Substitutions in a minibinder against a Campylobacterales RelE/ParE family toxin

Target, a type II toxin-antitoxin system RelE/ParE family toxin: MVWNVEFVNEKAKSEFVELPQELLARGTRIIELLERKGNAVGEPHTKNIGDGLFEIRIKASNRIARSIYCYEVNKRIIVLLTFIKKSNKIPKNMLDLAKIKGF

Starting minibinder, 94 residues: NEDEDDKLSKEDELLIVEVIRYVLKRYEEKGKKTLKEIFFEVADMMQDHRKKYGPIKPFALMIMGEAAMAILDGDEKMSAFYLAIVEDLEKKNQ

The predicted pose of the binder on its target:
């Protein structure tokens, strides 16, 4: 056990643990890999997004969850935010929101 | 009820506005060097909101997360898309 994965607050933790089952299972496997290997994990599971921030890409059938995290001193990994992007296309309900004029 | 899950509460709409405007302002002022600070502050804003109003709806989380990533990646097209959403929400909530 080399690295400690933490959540910055209760909201960040609940976002991750409340992921749908397939996404949670896959995300947990990536968390376990991070616990063992830390910054050696790399693509395709993690991506450097700059300024010390990294992304866990949790892929399932037609959905992607993205967890944003950083590295801190003493081999700590801090998860800041987790959310689901339904597909690589903009969701219809988001397109509808952006097109509404005058609400 | 899927339609209910896609609705935004007034409180979540205001949070979306606050978070996206904050990310835009900080990115313009400090550029990429402040990404870590920006995400820590966003996490704090969301935690405070959760304490006041309860869980943030997944649709709101997706909007804020995707918007923050687009802005921080310098994706001008998607940033403009999310700014349009913010402007519409601001008008709605006046």

The site spanned the target's strands and flanking helices and loops. Binder helix 2 lay across target L53, I68, C70 and L80 and reached N9 and K11. Helix 3 met target R66, F83, K85 and M94, while helix 4 lay against the target's I90 to A98 segment. All structures and binding outcomes described here were computed, not measured.

Each candidate was made from, and compared with, the best design so far, called the baseline. Substitutions always refer to the binder, and target residues are identified as such.

(1) The L35->K, M46->I, D88->N candidate was a keeper, predicted to bind the target better. On helix 4, D88 had only grazed the target, whereas N88 hydrogen-bonded to the backbone of target L97 and A98, plausibly because an amide can donate hydrogen bonds. On helix 2, K35 bonded to the backbone of target I49 in place of a bond to D51, and I46 retained target K11 but lost L81. No substitution could be credited alone, and all three entered the baseline.

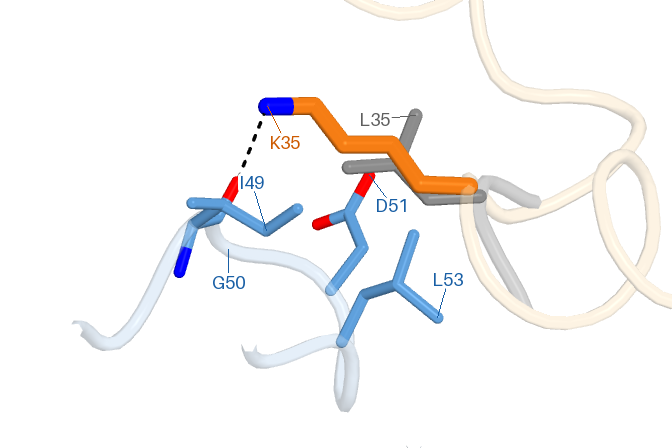
L35->K beside target I49, G50, D51 and L53, with the old side chain gray, the new one orange and target residues blue. Throughout, dashed lines are the polar contacts of just the one model drawn; the discussion ignores those that don't recur across predictions.

(2) Per the model, binding after K36->I, M62->Q and E66->M moved downward from the baseline. On helix 2, I36 added packing on target G52 and L53 but gave up a salt bridge to target E72 and a hydrogen bond to the Y71 backbone. On helix 3, Q62 lost target F83, and M66 lost the salt bridge to target K85. The added packing apparently did not repay these losses.

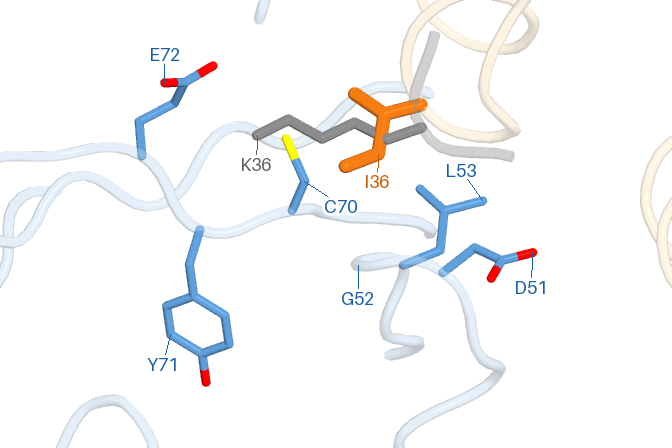
K36->I beside target G52, L53, C70, Y71 and E72.

(3) With E66->W, the binder was predicted to hold the target less tightly. Tryptophan lay against target R66, F83 and K85 but could not reproduce glutamate's salt bridge to K85, and several contacts elsewhere rearranged. This basic patch seemed to prefer a negative charge to a larger surface.

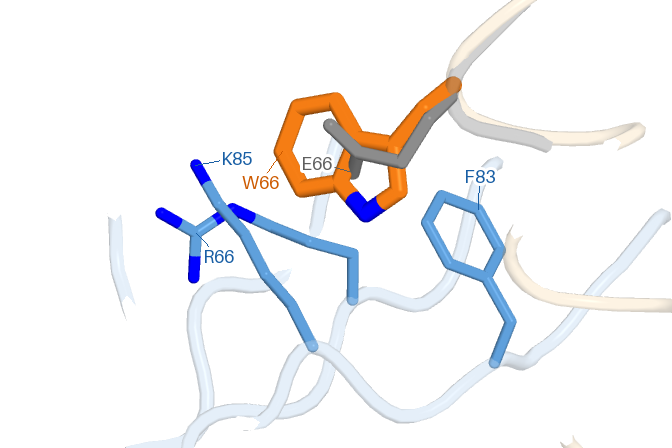
E66->W beside target R66, F83 and K85.

(4) For the K36->E, I63->Q, D73->Q candidate, the prediction was far worse binding. No reliable pose emerged, so its contacts could not be read. On helix 3, I63 and D73 had scarcely reached the target, whereas K36 had paired with target E72. Repulsion after that charge reversal was a plausible cause, though it was not isolated.

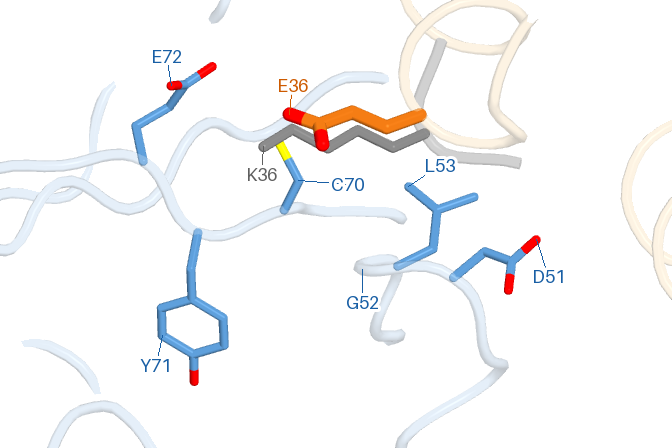
K36->E with target D51, C70, Y71 and E72.

(5) Versus the baseline, the L61->Y, M69->W candidate was predicted to be much the weaker binder. On helix 3, L61 had rested on target E15, and M69 on target I68 and F83. The larger aromatic rings may not have fitted, but the complex was too uncertain to show whether either clashed.

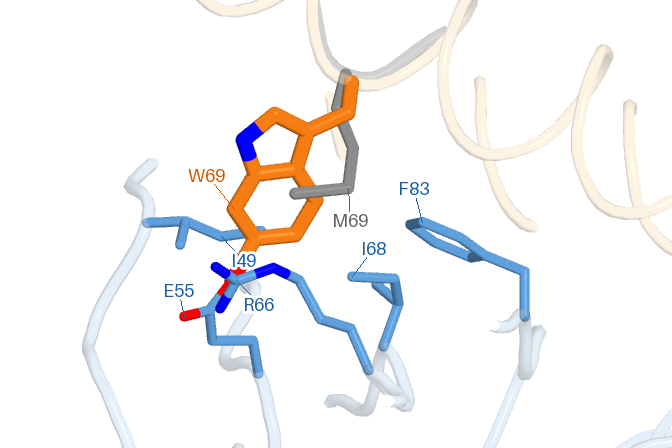
M69->W with target I49, E55, R66, I68 and F83.

(6) The K35->I, E66->L, I85->V candidate was dropped, with far worse predicted binding. I35 lost the hydrogen bond to the target I49 backbone, and L66 kept target F83 but lost K85. On helix 4, V85 still touched target L97 and A98. Removing the polar links at positions 35 and 66 seemed the likeliest cause.

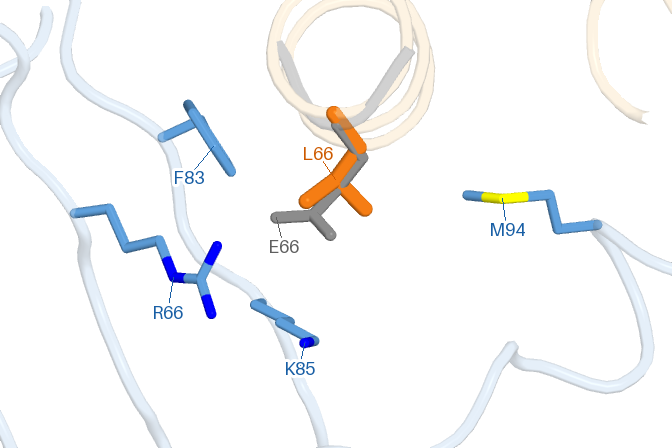
E66->L beside target R66, F83, K85 and M94.

(7) Modelled binding after M69->L moved upward, and the substitution joined the baseline. Leucine touched target I68 and F83 just as methionine had. Elsewhere, binder T34 gained target D51 and binder L8 lost target L97. The contacts did not clearly explain the gain, although the less flexible leucine may have cost less to order against this hydrophobic patch.

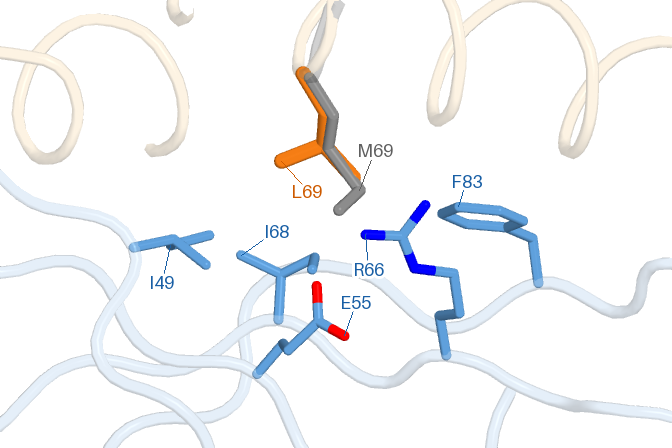
M69->L beside target I49, I68 and F83.

(8) With K36->A, the binder was expected to bind far less tightly, and it could not be placed on the target with confidence. Lysine had lain along target G52 and C70, bonded to the target Y71 backbone and paired with E72. Alanine has neither that reach nor that charge, and this single substitution suggested that K36 was an anchor.

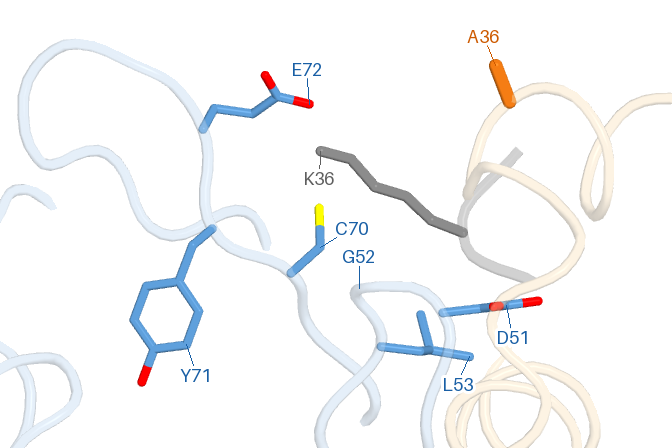
K36->A laid onto the earlier design's pose, with target G52, C70, Y71 and E72.

(9) For the M78->L, F81->L candidate, predicted binding was about the same, and the baseline stood. Both helix 4 positions kept target I90. L81 lost target M94, L95 and A98 but reached F103, while binder I85 picked up target M94. This hydrophobic surface seemed to accept more than one packing arrangement.

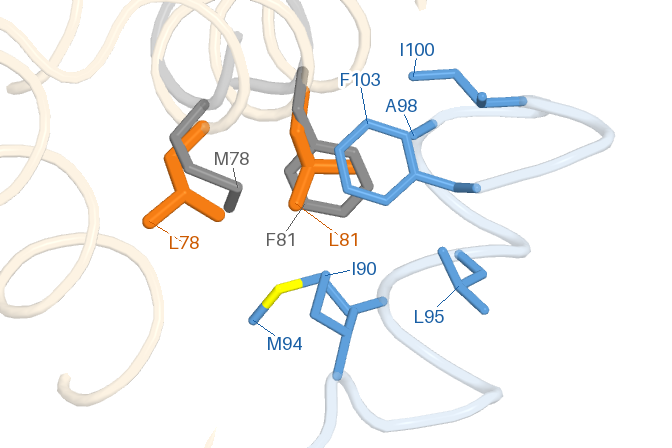
F81->L and M78->L beside target I90, M94, L95, A98 and F103.

(10) Against the baseline, the F40->E candidate was computed to be by far the weaker binder. The helix 2 phenylalanine had sat among target V8, C70, I78 and L80, whereas glutamate only brushed target K101 in a shifted pose. Binder A43 also lost its hydrogen bond to target N9. The cost of burying a charge in a nonpolar pocket probably drove the shift.

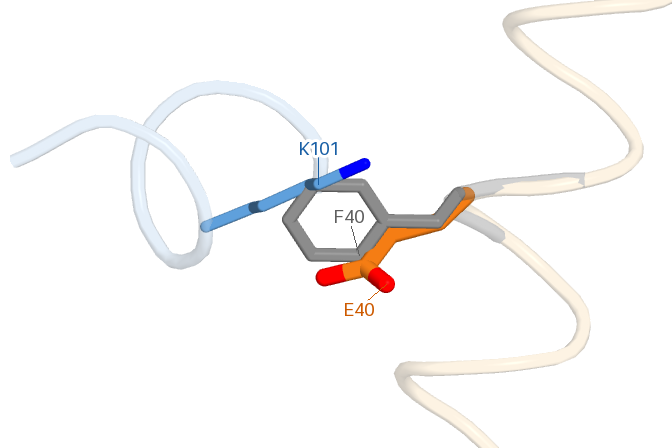
F40->E with target K101, the old binder laid onto the new pose.

(11) The F39->L, F40->I, A43->S candidate was set aside, predicted to bind far worse. Along helix 2, L39 kept target L53 but lost I68, and I40 retained only target L80 from its former pocket. S43 hydrogen-bonded to target N9 and the L80 backbone. Hydrophobic character alone seemed insufficient here, as the smaller side chains covered less of the strands than the rings had.

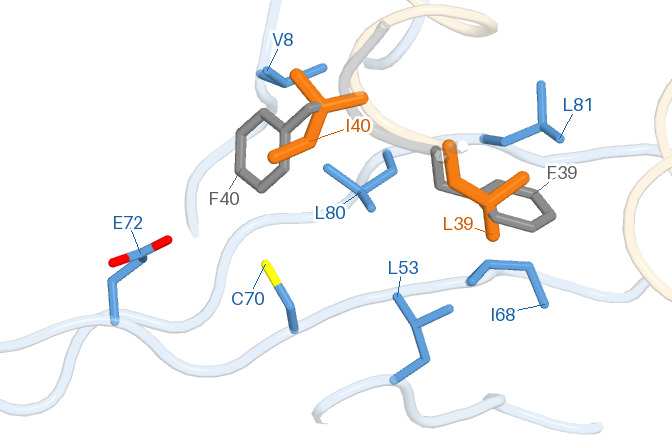
F39->L and F40->I beside target V8, L53, I68, C70 and L80.

(12) Per the model, binding after D6->N moved neither up nor down appreciably, and the baseline was retained. This loop residue lost a salt bridge to target K86 and a hydrogen bond to target N93. Such contacts may be worth little on a flexible loop, where water competes for them.

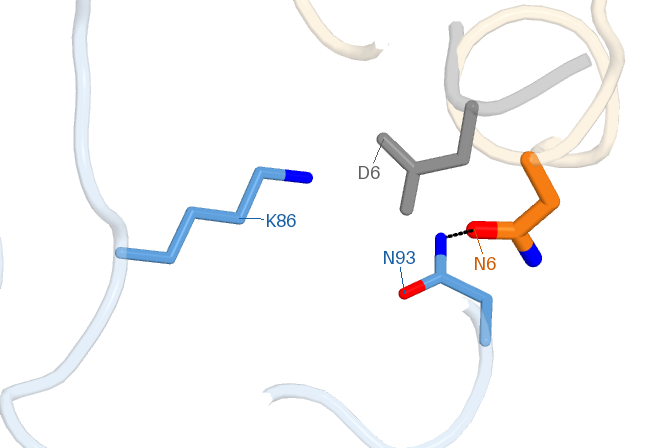
D6->N beside target K86 and N93.

(13) With L69->M and F81->L, the binder appeared in the model to bind less tightly. M69 still met target I68 and F83, but binder E66 lost a salt bridge to target R66. L81 traded target L95 and A98 for F103. Because F81->L had been tolerated in candidate 9, and L69->M undid candidate 7, the reversion was the likelier cause.

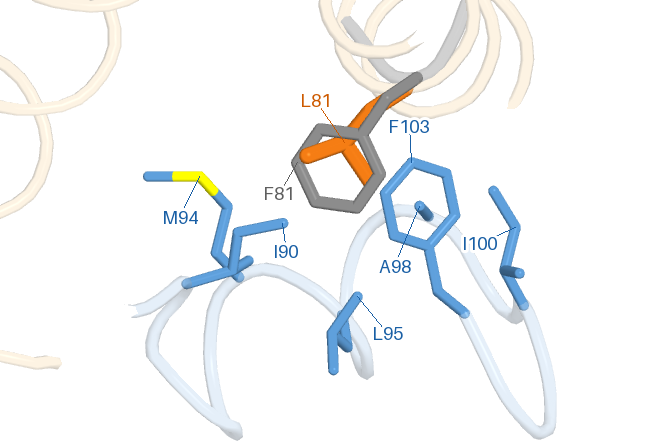
F81->L beside target I90, M94, L95, A98 and F103.

(14) For the K36->A, F40->K, F81->V candidate, the computed result was far worse binding. A36 made a backbone hydrogen bond with target D51 but lost C70, Y71 and E72. K40 took up a salt bridge to target E72, yet kept only L80 of the target's nonpolar pocket. V81 touched target I90, I100 and F103. The new ion pair apparently could not replace the original lysine and aromatic contacts.

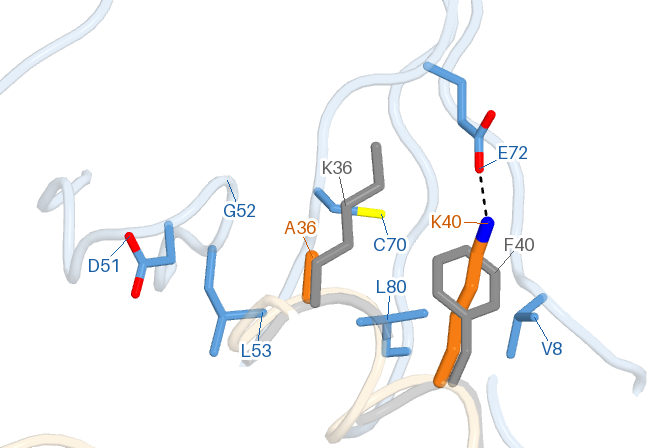
K36->A and F40->K beside target V8, D51, C70, E72 and L80.

(15) Versus the baseline, the E66->G candidate was predicted to be a much weaker binder. Glutamate had formed salt bridges with target R66 and K85 and rested on F83, whereas glycine made only marginal contact with target F83. Beyond removing the charge, glycine may have destabilized helix 3.

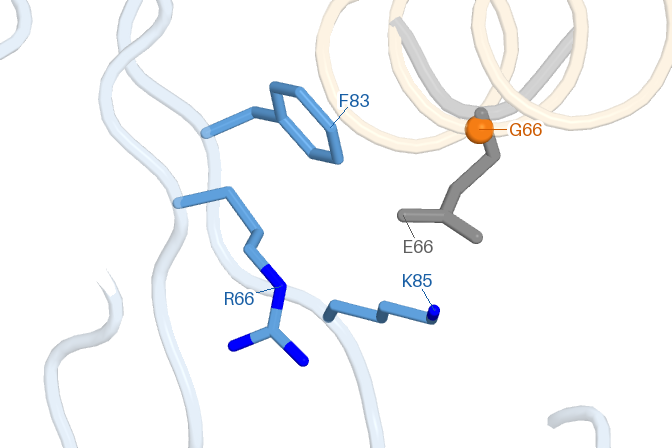
E66->G beside target R66, F83 and K85.

(16) The R50->S, M62->E candidate was kept as the new baseline, with better predicted binding. On helix 2, S50 touched target K11 as arginine had. E62 retained target K85 and M94 and exchanged F83 and P91 for I84, without forming a salt bridge. Removing a positive charge near one target lysine and adding a negative charge near another may both have helped, but their effects were not separated.

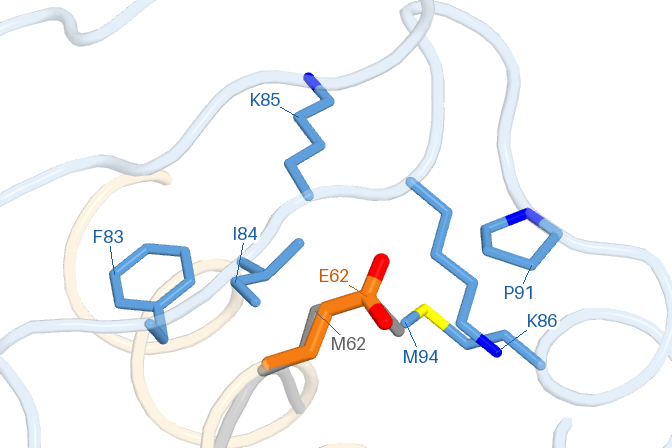
M62->E beside target F83, I84, K85, P91 and M94.

(17) Modelled binding after A43->Q and Q47->K stayed about level, and neither was carried forward. A43 had bonded to target N9 through its backbone, while Q43 packed more widely and hydrogen-bonded to target E15 and the L80 backbone. One turn along helix 2, binder K47 lost glutamine's bond to the target K11 backbone. Gains and losses may have cancelled.

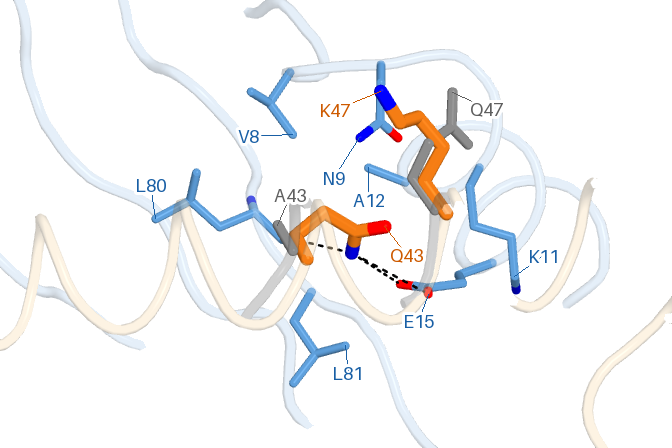
A43->Q and Q47->K beside target V8, N9, K11, E15 and L80.

(18) With D3->R, I46->V and Q47->V, the binder was predicted to bind about as tightly, leaving the baseline unchanged. Loop position 3 went from no stable contact to skimming target D96, and V46 kept target K11. V47 lost the bond to the target K11 backbone but added packing on E10. As in candidate 17, that hydrogen bond seemed dispensable.

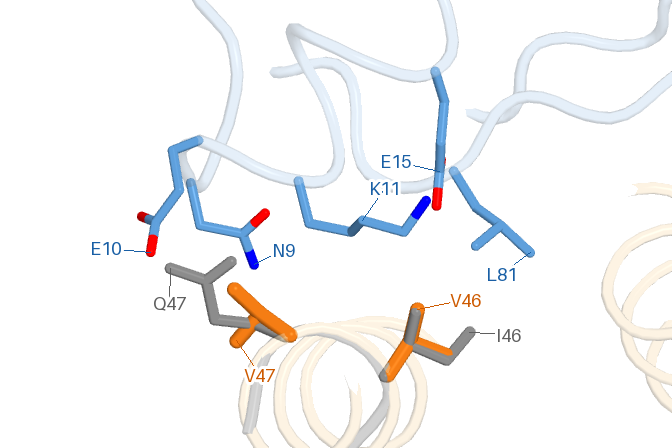
Q47->V and I46->V beside target N9, E10 and K11.

(19) For the I56->Y, F59->N, L69->R candidate, predicted binding was far worse. Loop residue Y56 kept target K11, but N59 on helix 3 lost phenylalanine's packing on target M94 and L97. R69 left target I68 and F83 for I49 and a salt bridge with E55, coming close to the like charge of target K47. Lost hydrophobic packing at either helix 3 position, or that repulsion, could have been responsible.

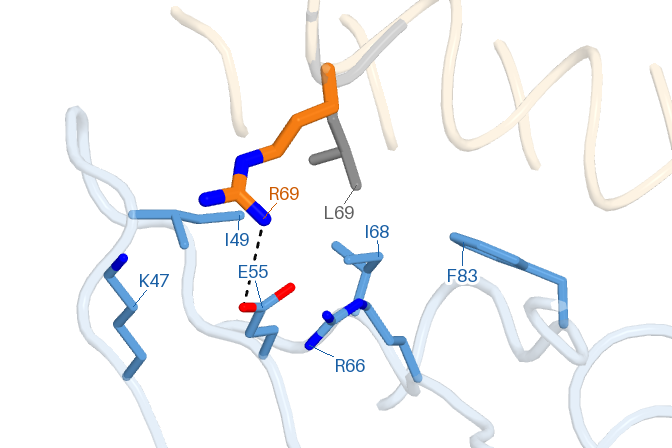
L69->R beside target K47, I49, E55, I68 and F83.

The best design overall was candidate 16, which carried L35->K, M46->I, R50->S, M62->E, M69->L and D88->N. It was predicted to bind far better than the starting design, with a confidently modelled interface.

Final sequence: NEDEDDKLSKEDELLIVEVIRYVLKRYEEKGKKTKKEIFFEVADMIQDHSKKYGPIKPFALEIMGEAALAILDGDEKMSAFYLAIVENLEKKNQ

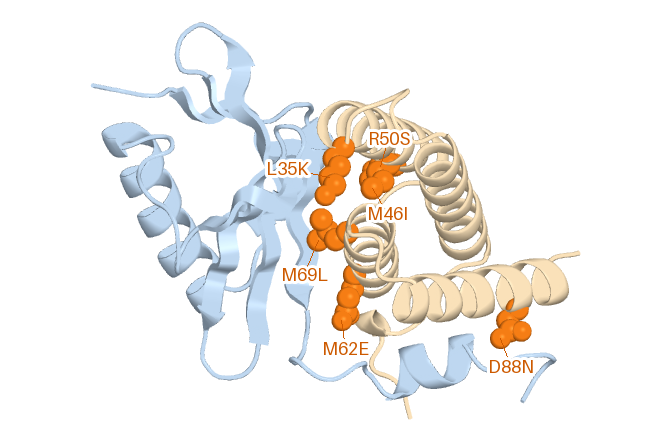
The final complex, with the target pale blue, the binder pale orange and side chains that differ from the start as orange spheres.

Taken together, the predictions favored a hydrophobic center flanked by matched charges. The center was best served by phenylalanine at binder position 40, against target V8, C70, I78 and L80, probably by phenylalanine at 39, and by leucine at 69, against target I68 and F83. The flanks called for lysine at 36, facing target Y71 and E72, and glutamate at 66, facing target R66 and K85. Binder K35, I46 and N88 were favored as a group, as were S50 and E62.

The predictions were tolerant of the changes tried at binder positions 3, 6 and 47, and of leucines at 78 and 81 together. They argued against removing the charge at 36 or 66 and against placing one at 40. On the less direct evidence of combined substitutions, they also disfavored smaller aliphatic residues at 39 and 40, a small polar residue at 59, and tryptophan or arginine at 69.